# Fitting an antibody to a phage ABA sandwich domain

A glutamate on one of the target's strands faces three positively charged side chains of the starting antibody Fv. The target is a phage ABA sandwich domain-containing protein from Pseudomonadota.

Target sequence: MDDRELLELAAKAAGIVVQWKEDGRSFQVVRGLPFTWNPLTDDGDALRLAAGLCLNVLSSEACVVVEDEKGVECIEYFYGPEDYTSGWRRAIVRAAAAIGRAM

Starting design: VH: QVQLQQSGPRLVRPSQTLSLTCAISGDSSRVGVNVWSWIRQSPSRGLEWLGRTLSDSSIPNKYAVSVESRITVNPDTSRNQFTLQLNSVTPEDTALYYCARRNPSYSYGNVFHYWGQGTLVTVSS VL: QSALTQPASVSGSPGQSITISCTGTSSDIGAYDFVHWYQQHPDKAPKVLLYENDKRPSGVSSRFSGSKSGNTASLTISGLQAEDQADYHCQSSGRGGRSVFGGGTKLTVL

Nothing here is measured: structures and binding effects alike are computational predictions. Antibody residues are marked VH or VL and numbered sequentially along each chain; unmarked residues are the target's. The parent sequence is the best design so far.

## Mutant 1

Problem: VH Ile59 rests against Ser60 and Val65, VH Ser105 has no steady contact, and VL Ala31 grazes Ala102. What would you expect VH I59N, VH S105W and VL A31I to do to binding?

Solution: Probably weaken it greatly, so the parent stays. No reliable pose emerges. Polar asparagine may suit Val65 poorly, though either bulkier replacement could also contribute.

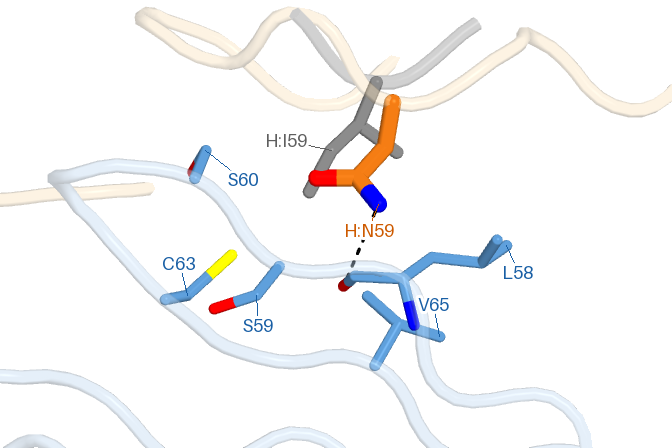
VH I59N near Leu58, Ser60 and Val65, with the old side chain gray, the new one orange and target residues blue. Dashes in these pictures mark polar contacts in a single prediction; the text follows the consensus of the predictions, so the two can differ.

## Mutant 2

Problem: VH Arg30 brushes Tyr79, VH Arg102 forms a salt bridge with Glu73, and VL Gly96 skims Glu67, Glu69 and Gly71. Describe how the VH R30Y, VH R102S, VL G96T mutant binds compared with the parent sequence.

Solution: It is predicted to bind more weakly and is dropped. Its placement is uncertain, but short, neutral serine cannot replace a salt bridge, which may matter.

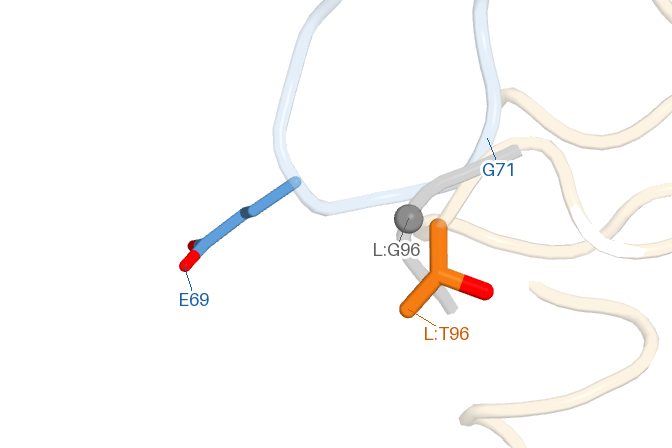
VL G96T, overlaid on the parent's pose, near Glu69 and Gly71.

## Mutant 3

Problem: VH Val35 lightly touches Ile75 and Tyr77, VH Arg102 pairs with Glu73, and VL Ala31 grazes Ala102. Are VH V35F, VH R102Y and VL A31W bad news for binding?

Solution: Yes, predicted binding falls, and the parent stays. Without a dependable pose, lost charge and crowding by three aromatic side chains are only possible explanations.

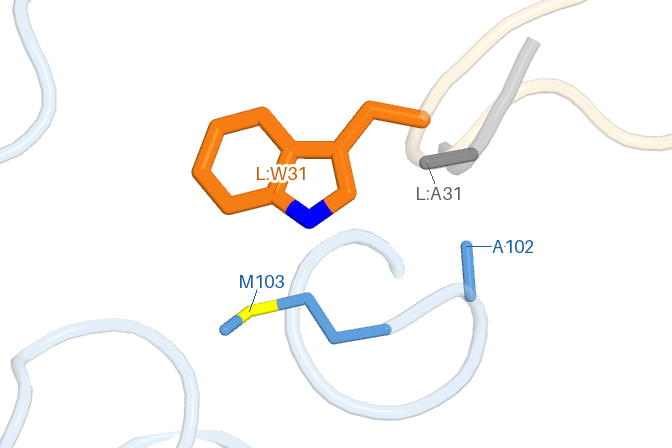
VL A31W near Ala102 and Met103.

## Mutant 4

Problem: VH Gly32 has no steady contact, VH Leu54 barely reaches Cys63, Val65 and Ile75, and VH Ile59 meets Ser60 and Val65. Comment on whether VH G32K, L54F and I59L favour or disfavour binding.

Solution: They favour predicted binding, and all three are carried forward. The pose shifts. VH Phe54 packs against Cys63, Val65 and Ile75, VH Leu59 meets Leu58 and Ser60, and VH Lys32 brushes the loops around Ala62 and Tyr79. VH Val31 gains Tyr77 and Tyr79, and VH Val33 gains Ala62, while VH Asp56 loses its hydrogen bond to Ser60. The larger phenylalanine plausibly covers the hydrophobic strands better, though its effect is not isolated.

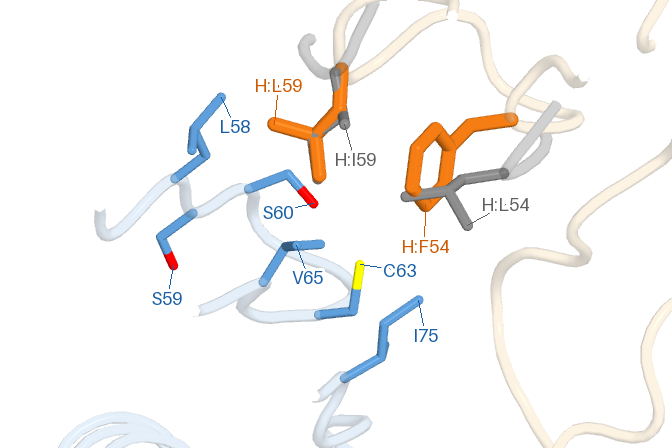
VH I59L and L54F near Leu58, Ser60, Cys63, Val65 and Ile75.

## Mutant 5

Problem: VH Tyr108 lies against Cys74, Arg94 and Ala98 and hydrogen-bonds to the Arg94 backbone. VH Ser58 grazes Ser60, and VH Gly109 grazes Glu73. Would VH S58Y, Y108D and G109R hurt binding?

Solution: Yes, they are predicted to hurt badly and are discarded. No trustworthy pose results. Aspartate probably cannot reproduce the ring's packing, and arginine may not fit where glycine sits.

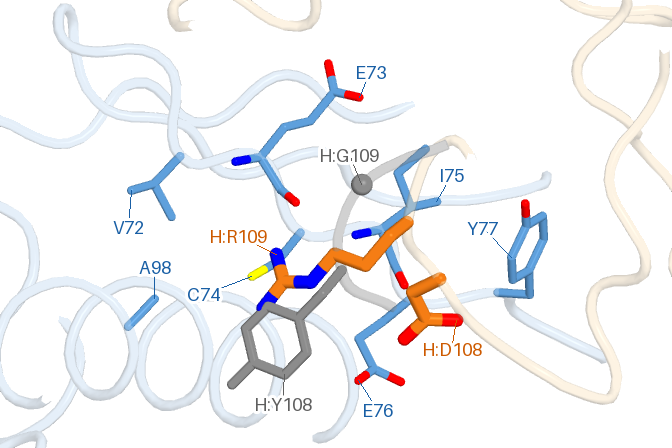
VH Y108D and G109R, overlaid on the parent's pose, near Glu73, Cys74 and Ala98.

## Mutant 6

Problem: VH Phe112 has no steady target contact, and VL Gly97 just reaches Gly71. How does the VH F112L, VL G97A mutant compare with the parent sequence in affinity?

Solution: It is predicted to outperform the parent and replaces it. VL Ala97 packs against Gly71 and Glu73, VH Leu112 stays off the target, and VH Lys62 loses its salt bridge to Glu73. The added methyl may fill a small gap, although VH Leu112 could act indirectly.

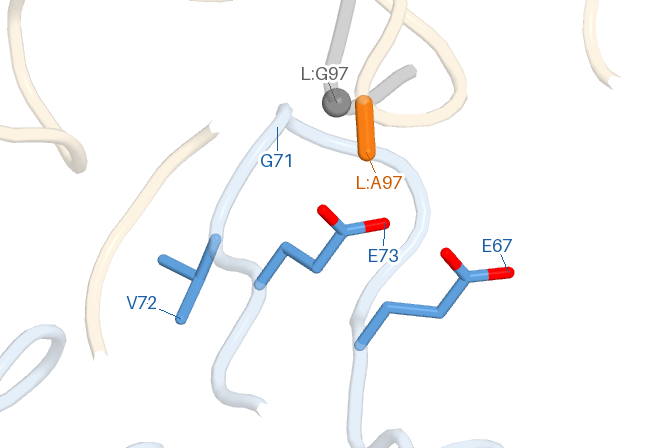
VL G97A near Gly71 and Glu73.

## Mutant 7

Problem: VH Asp56 now skims Ala62, and VH Arg102 leans on Ile75. What would you expect VH D56F and R102I to do to binding, if anything?

Solution: Probably weaken it sharply, so neither is kept. The pose is unresolved. Branched isoleucine may lack arginine's useful reach and charge, or phenylalanine may crowd the interface.

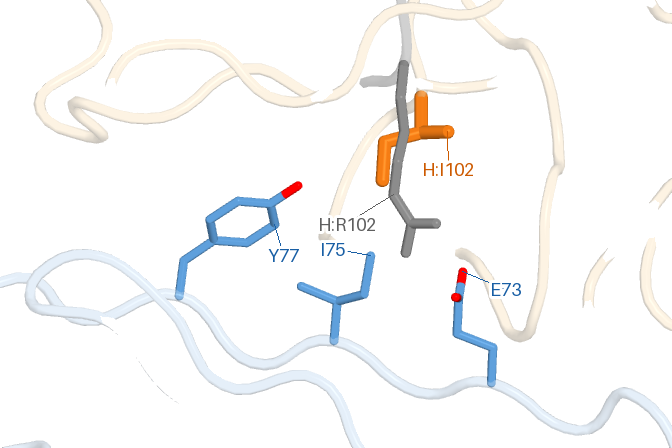
VH R102I near Glu73, Ile75 and Tyr77.

## Mutant 8

Problem: VH Leu59 contacts Leu58, Ser59 and Ser60, VL Ile29 has no steady contact, and VL Asn53 brushes Arg101. Describe binding with VH L59I, VL I29V and VL N53V relative to the parent sequence.

Solution: Modelled binding is tighter, making this the new parent. The restored VH Ile59 meets Leu58, Ser59 and Val65, while neither valine holds a target contact. VH Lys62 regains Glu73, VH Arg102 hydrogen-bonds to Tyr77, VL Phe34 trades Arg101 for Val72, and VH Pro60 leaves Leu58. Isoleucine's branching may suit Val65 better, but the credit belongs to the set.

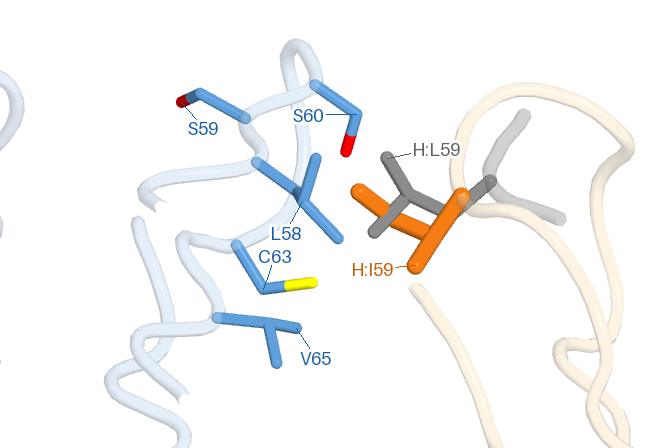
VH L59I near Leu58, Ser59 and Val65.

## Mutant 9

Problem: VH Tyr108 contacts Cys74, Arg94 and Ala98. VL Tyr32 hydrogen-bonds to Asp68 and nestles among Lys70, Gly71, Val72, Ile99 and Ala102. VL Glu52 has no steady contact. Are VH Y108K, VL Y32D and VL E52Q bad news for binding?

Solution: Yes, very bad news by prediction, and the parent stays. No reliable pose is found. Both rings span strand and helix residues, packing that charged replacements probably lose; aspartate might also repel Asp68.

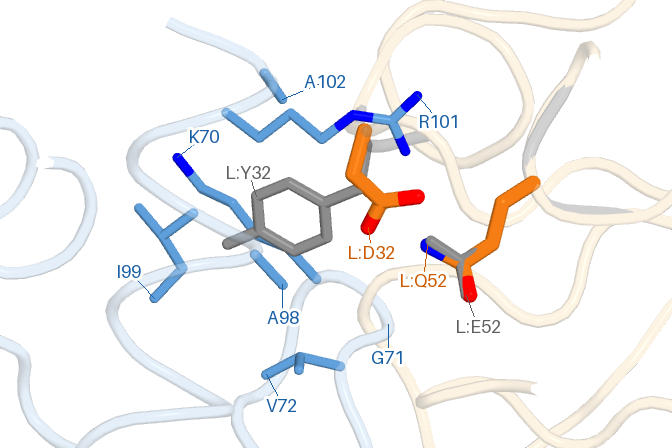
VL Y32D and E52Q, overlaid on the parent's pose, near Lys70, Val72, Ile99 and Ala102.

## Mutant 10

Problem: VH Lys32 packs against Ala62 and Tyr79, hydrogen-bonding to the latter's backbone. VL Gly94 skims Glu69, Lys70 and Gly71. Comment on whether VH K32P and VL G94L favour or disfavour binding.

Solution: They are computed to do neither and are not kept. VH Pro32 contacts Ala62, Tyr77 and Tyr79, while VL Leu94 only grazes Lys70 and Gly71. New packing may offset losses that include the backbone hydrogen bond and the VH Lys62 bridge to Glu73.

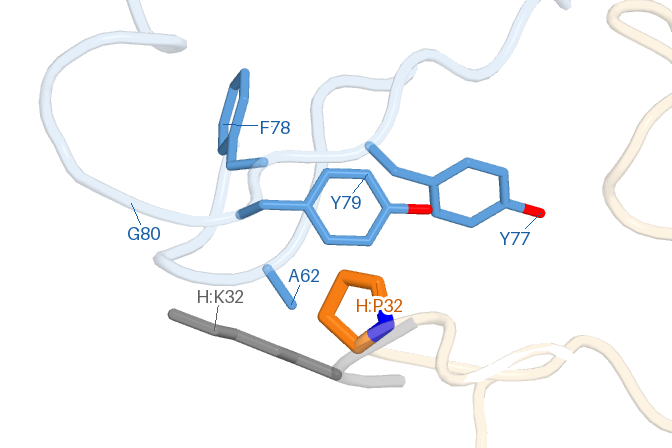
VH K32P near Ala62, Tyr77 and Tyr79.

## Mutant 11

Problem: VH Arg52 forms a salt bridge with Glu73, VH Arg102 engages Ile75 and Tyr77, and VL Lys55 sits near the like-charged Arg101. Would VH R52Y, VH R102A and VL K55L hurt binding?

Solution: Yes, a large loss is predicted, so the parent stays. VH Tyr52 hydrogen-bonds to Glu73, VH Ala102 scarcely reaches Tyr77, and VL Leu55 has no steady contact. Losing both arginines likely outweighs any relief of repulsion.

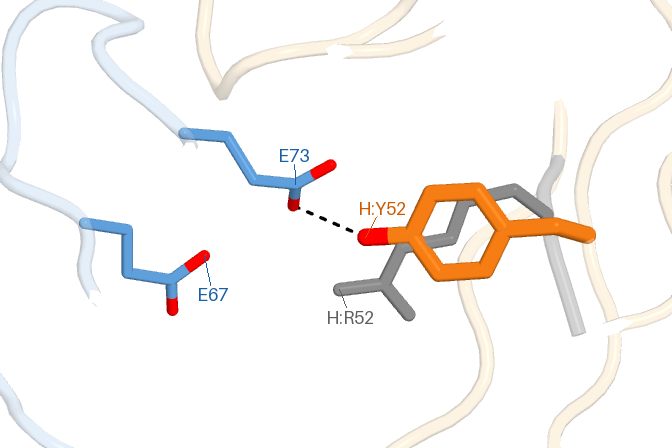
VH R52Y near Glu67 and Glu73.

## Mutant 12

Problem: VH Arg52 pairs with Glu73, VL Asp54 has no steady contact, and VL Ser93 hydrogen-bonds to the Gly71 backbone. How does affinity with VH R52Y, VL D54R and VL S93R compare with the parent's?

Solution: It is predicted to fall far short, and the mutant is dropped. VH Tyr52 again hydrogen-bonds to Glu73. That glutamate gains salt bridges from VL Arg93 and VH Arg102 but loses VH Lys62. Positive charge elsewhere apparently cannot substitute for charge at VH 52, though losing serine's hydrogen bond may also count.

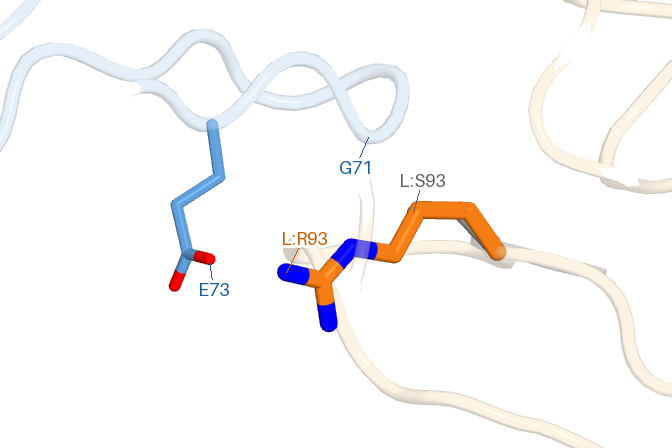
VL S93R near Gly71 and Glu73.

## Mutant 13

Problem: VH Val31 rests on Tyr77 and Tyr79, VH Arg52 pairs with Glu73, and VL Gly96 shares a backbone hydrogen bond with Glu69. What would you expect from VH V31W, VH R52N and VL G96H?

Solution: Probably much weaker binding, so none is kept. VH Trp31 and VH Asn52 hold no steady contacts, while VL His96 keeps the backbone bond and packs against Glu69. The missing charge at VH 52 is again a likely cause.

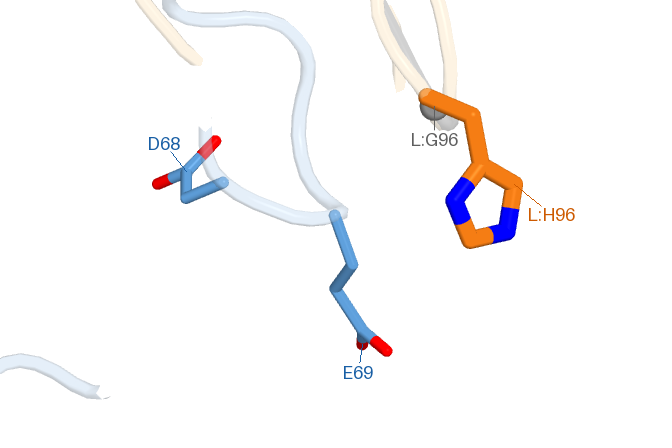
VL G96H near Asp68 and Glu69.

## Mutant 14

Problem: VH Ser58 sits against Ser60, and VL Ser99 has no steady contact. Describe how the VH S58N, VL S99A mutant binds compared with the parent sequence.

Solution: It is expected to bind much like the parent, which stays. VH Asn58 still meets Ser60, and VL Ala99 remains off the target. VH Asp56 regains its hydrogen bond to Ser60, apparently to little effect.

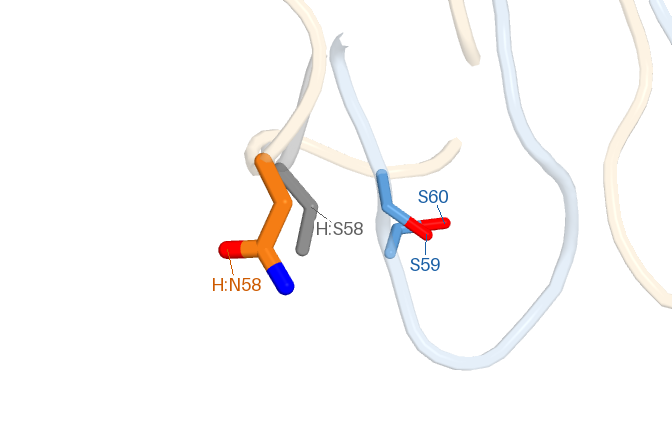
VH S58N near Ser59 and Ser60.

## Mutant 15

Problem: VH Val31 contacts Tyr77 and Tyr79, VH Arg52 pairs with Glu73, and VH Arg102 engages Ile75 and Tyr77. Are VH V31W, R52K and R102K bad news for binding?

Solution: Neither good nor bad, by prediction, and the parent stays. VH Lys52 keeps the salt bridge, VH Trp31 covers Tyr77, Phe78 and Tyr79, and VH Lys102 only brushes Ile75 and Tyr77. Conserved charge plausibly explains the tolerance, and tryptophan alone seems unlikely to account for mutant 13.

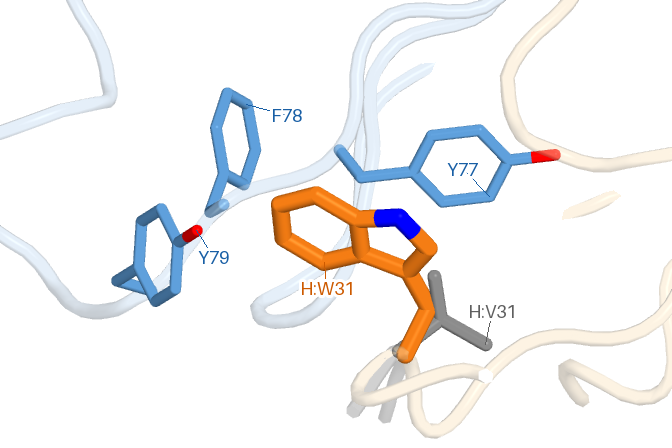
VH V31W near Tyr77, Phe78 and Tyr79.

## What the target wants from a binder

Mutant 8 is the best design overall, with far better predicted binding than the start. It carries VH G32K, L54F and F112L, plus VL I29V, N53V and G97A.

Final design: VH: QVQLQQSGPRLVRPSQTLSLTCAISGDSSRVKVNVWSWIRQSPSRGLEWLGRTFSDSSIPNKYAVSVESRITVNPDTSRNQFTLQLNSVTPEDTALYYCARRNPSYSYGNVLHYWGQGTLVTVSS VL: QSALTQPASVSGSPGQSITISCTGTSSDVGAYDFVHWYQQHPDKAPKVLLYEVDKRPSGVSSRFSGSKSGNTASLTISGLQAEDQADYHCQSSGRGARSVFGGGTKLTVL

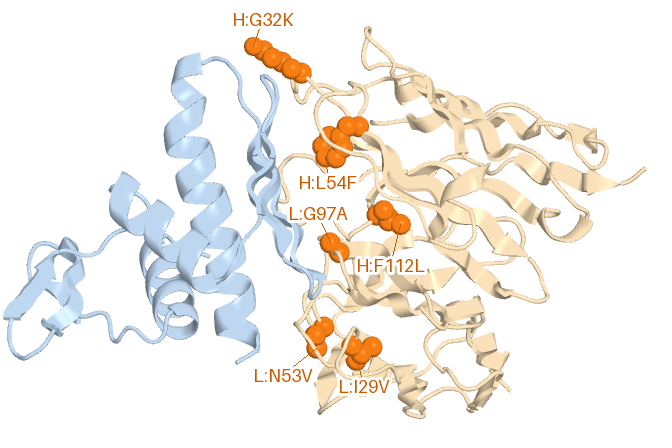
The final complex, with the target pale blue, the binder pale orange and side chains that differ from the start as orange spheres.

The predictions favour long, positive side chains at VH 52, facing Glu73, and at VH 102, beside Ile75 and Tyr77. They favour hydrophobic cover for Leu58, Cys63 and Val65, supplied by VH Phe54 and VH Ile59. Tyrosines at VH 108 and VL 32 span strand and helix, while small residues at VL 93 and VL 97 fit against Gly71.

VH 31, 32 and 58 tolerate some variation. Although mutations come in groups and individual effects remain inferred, the predictions argue against neutral residues at VH 52 or VH 102, a polar one at VH 59, and charged replacements for either tyrosine.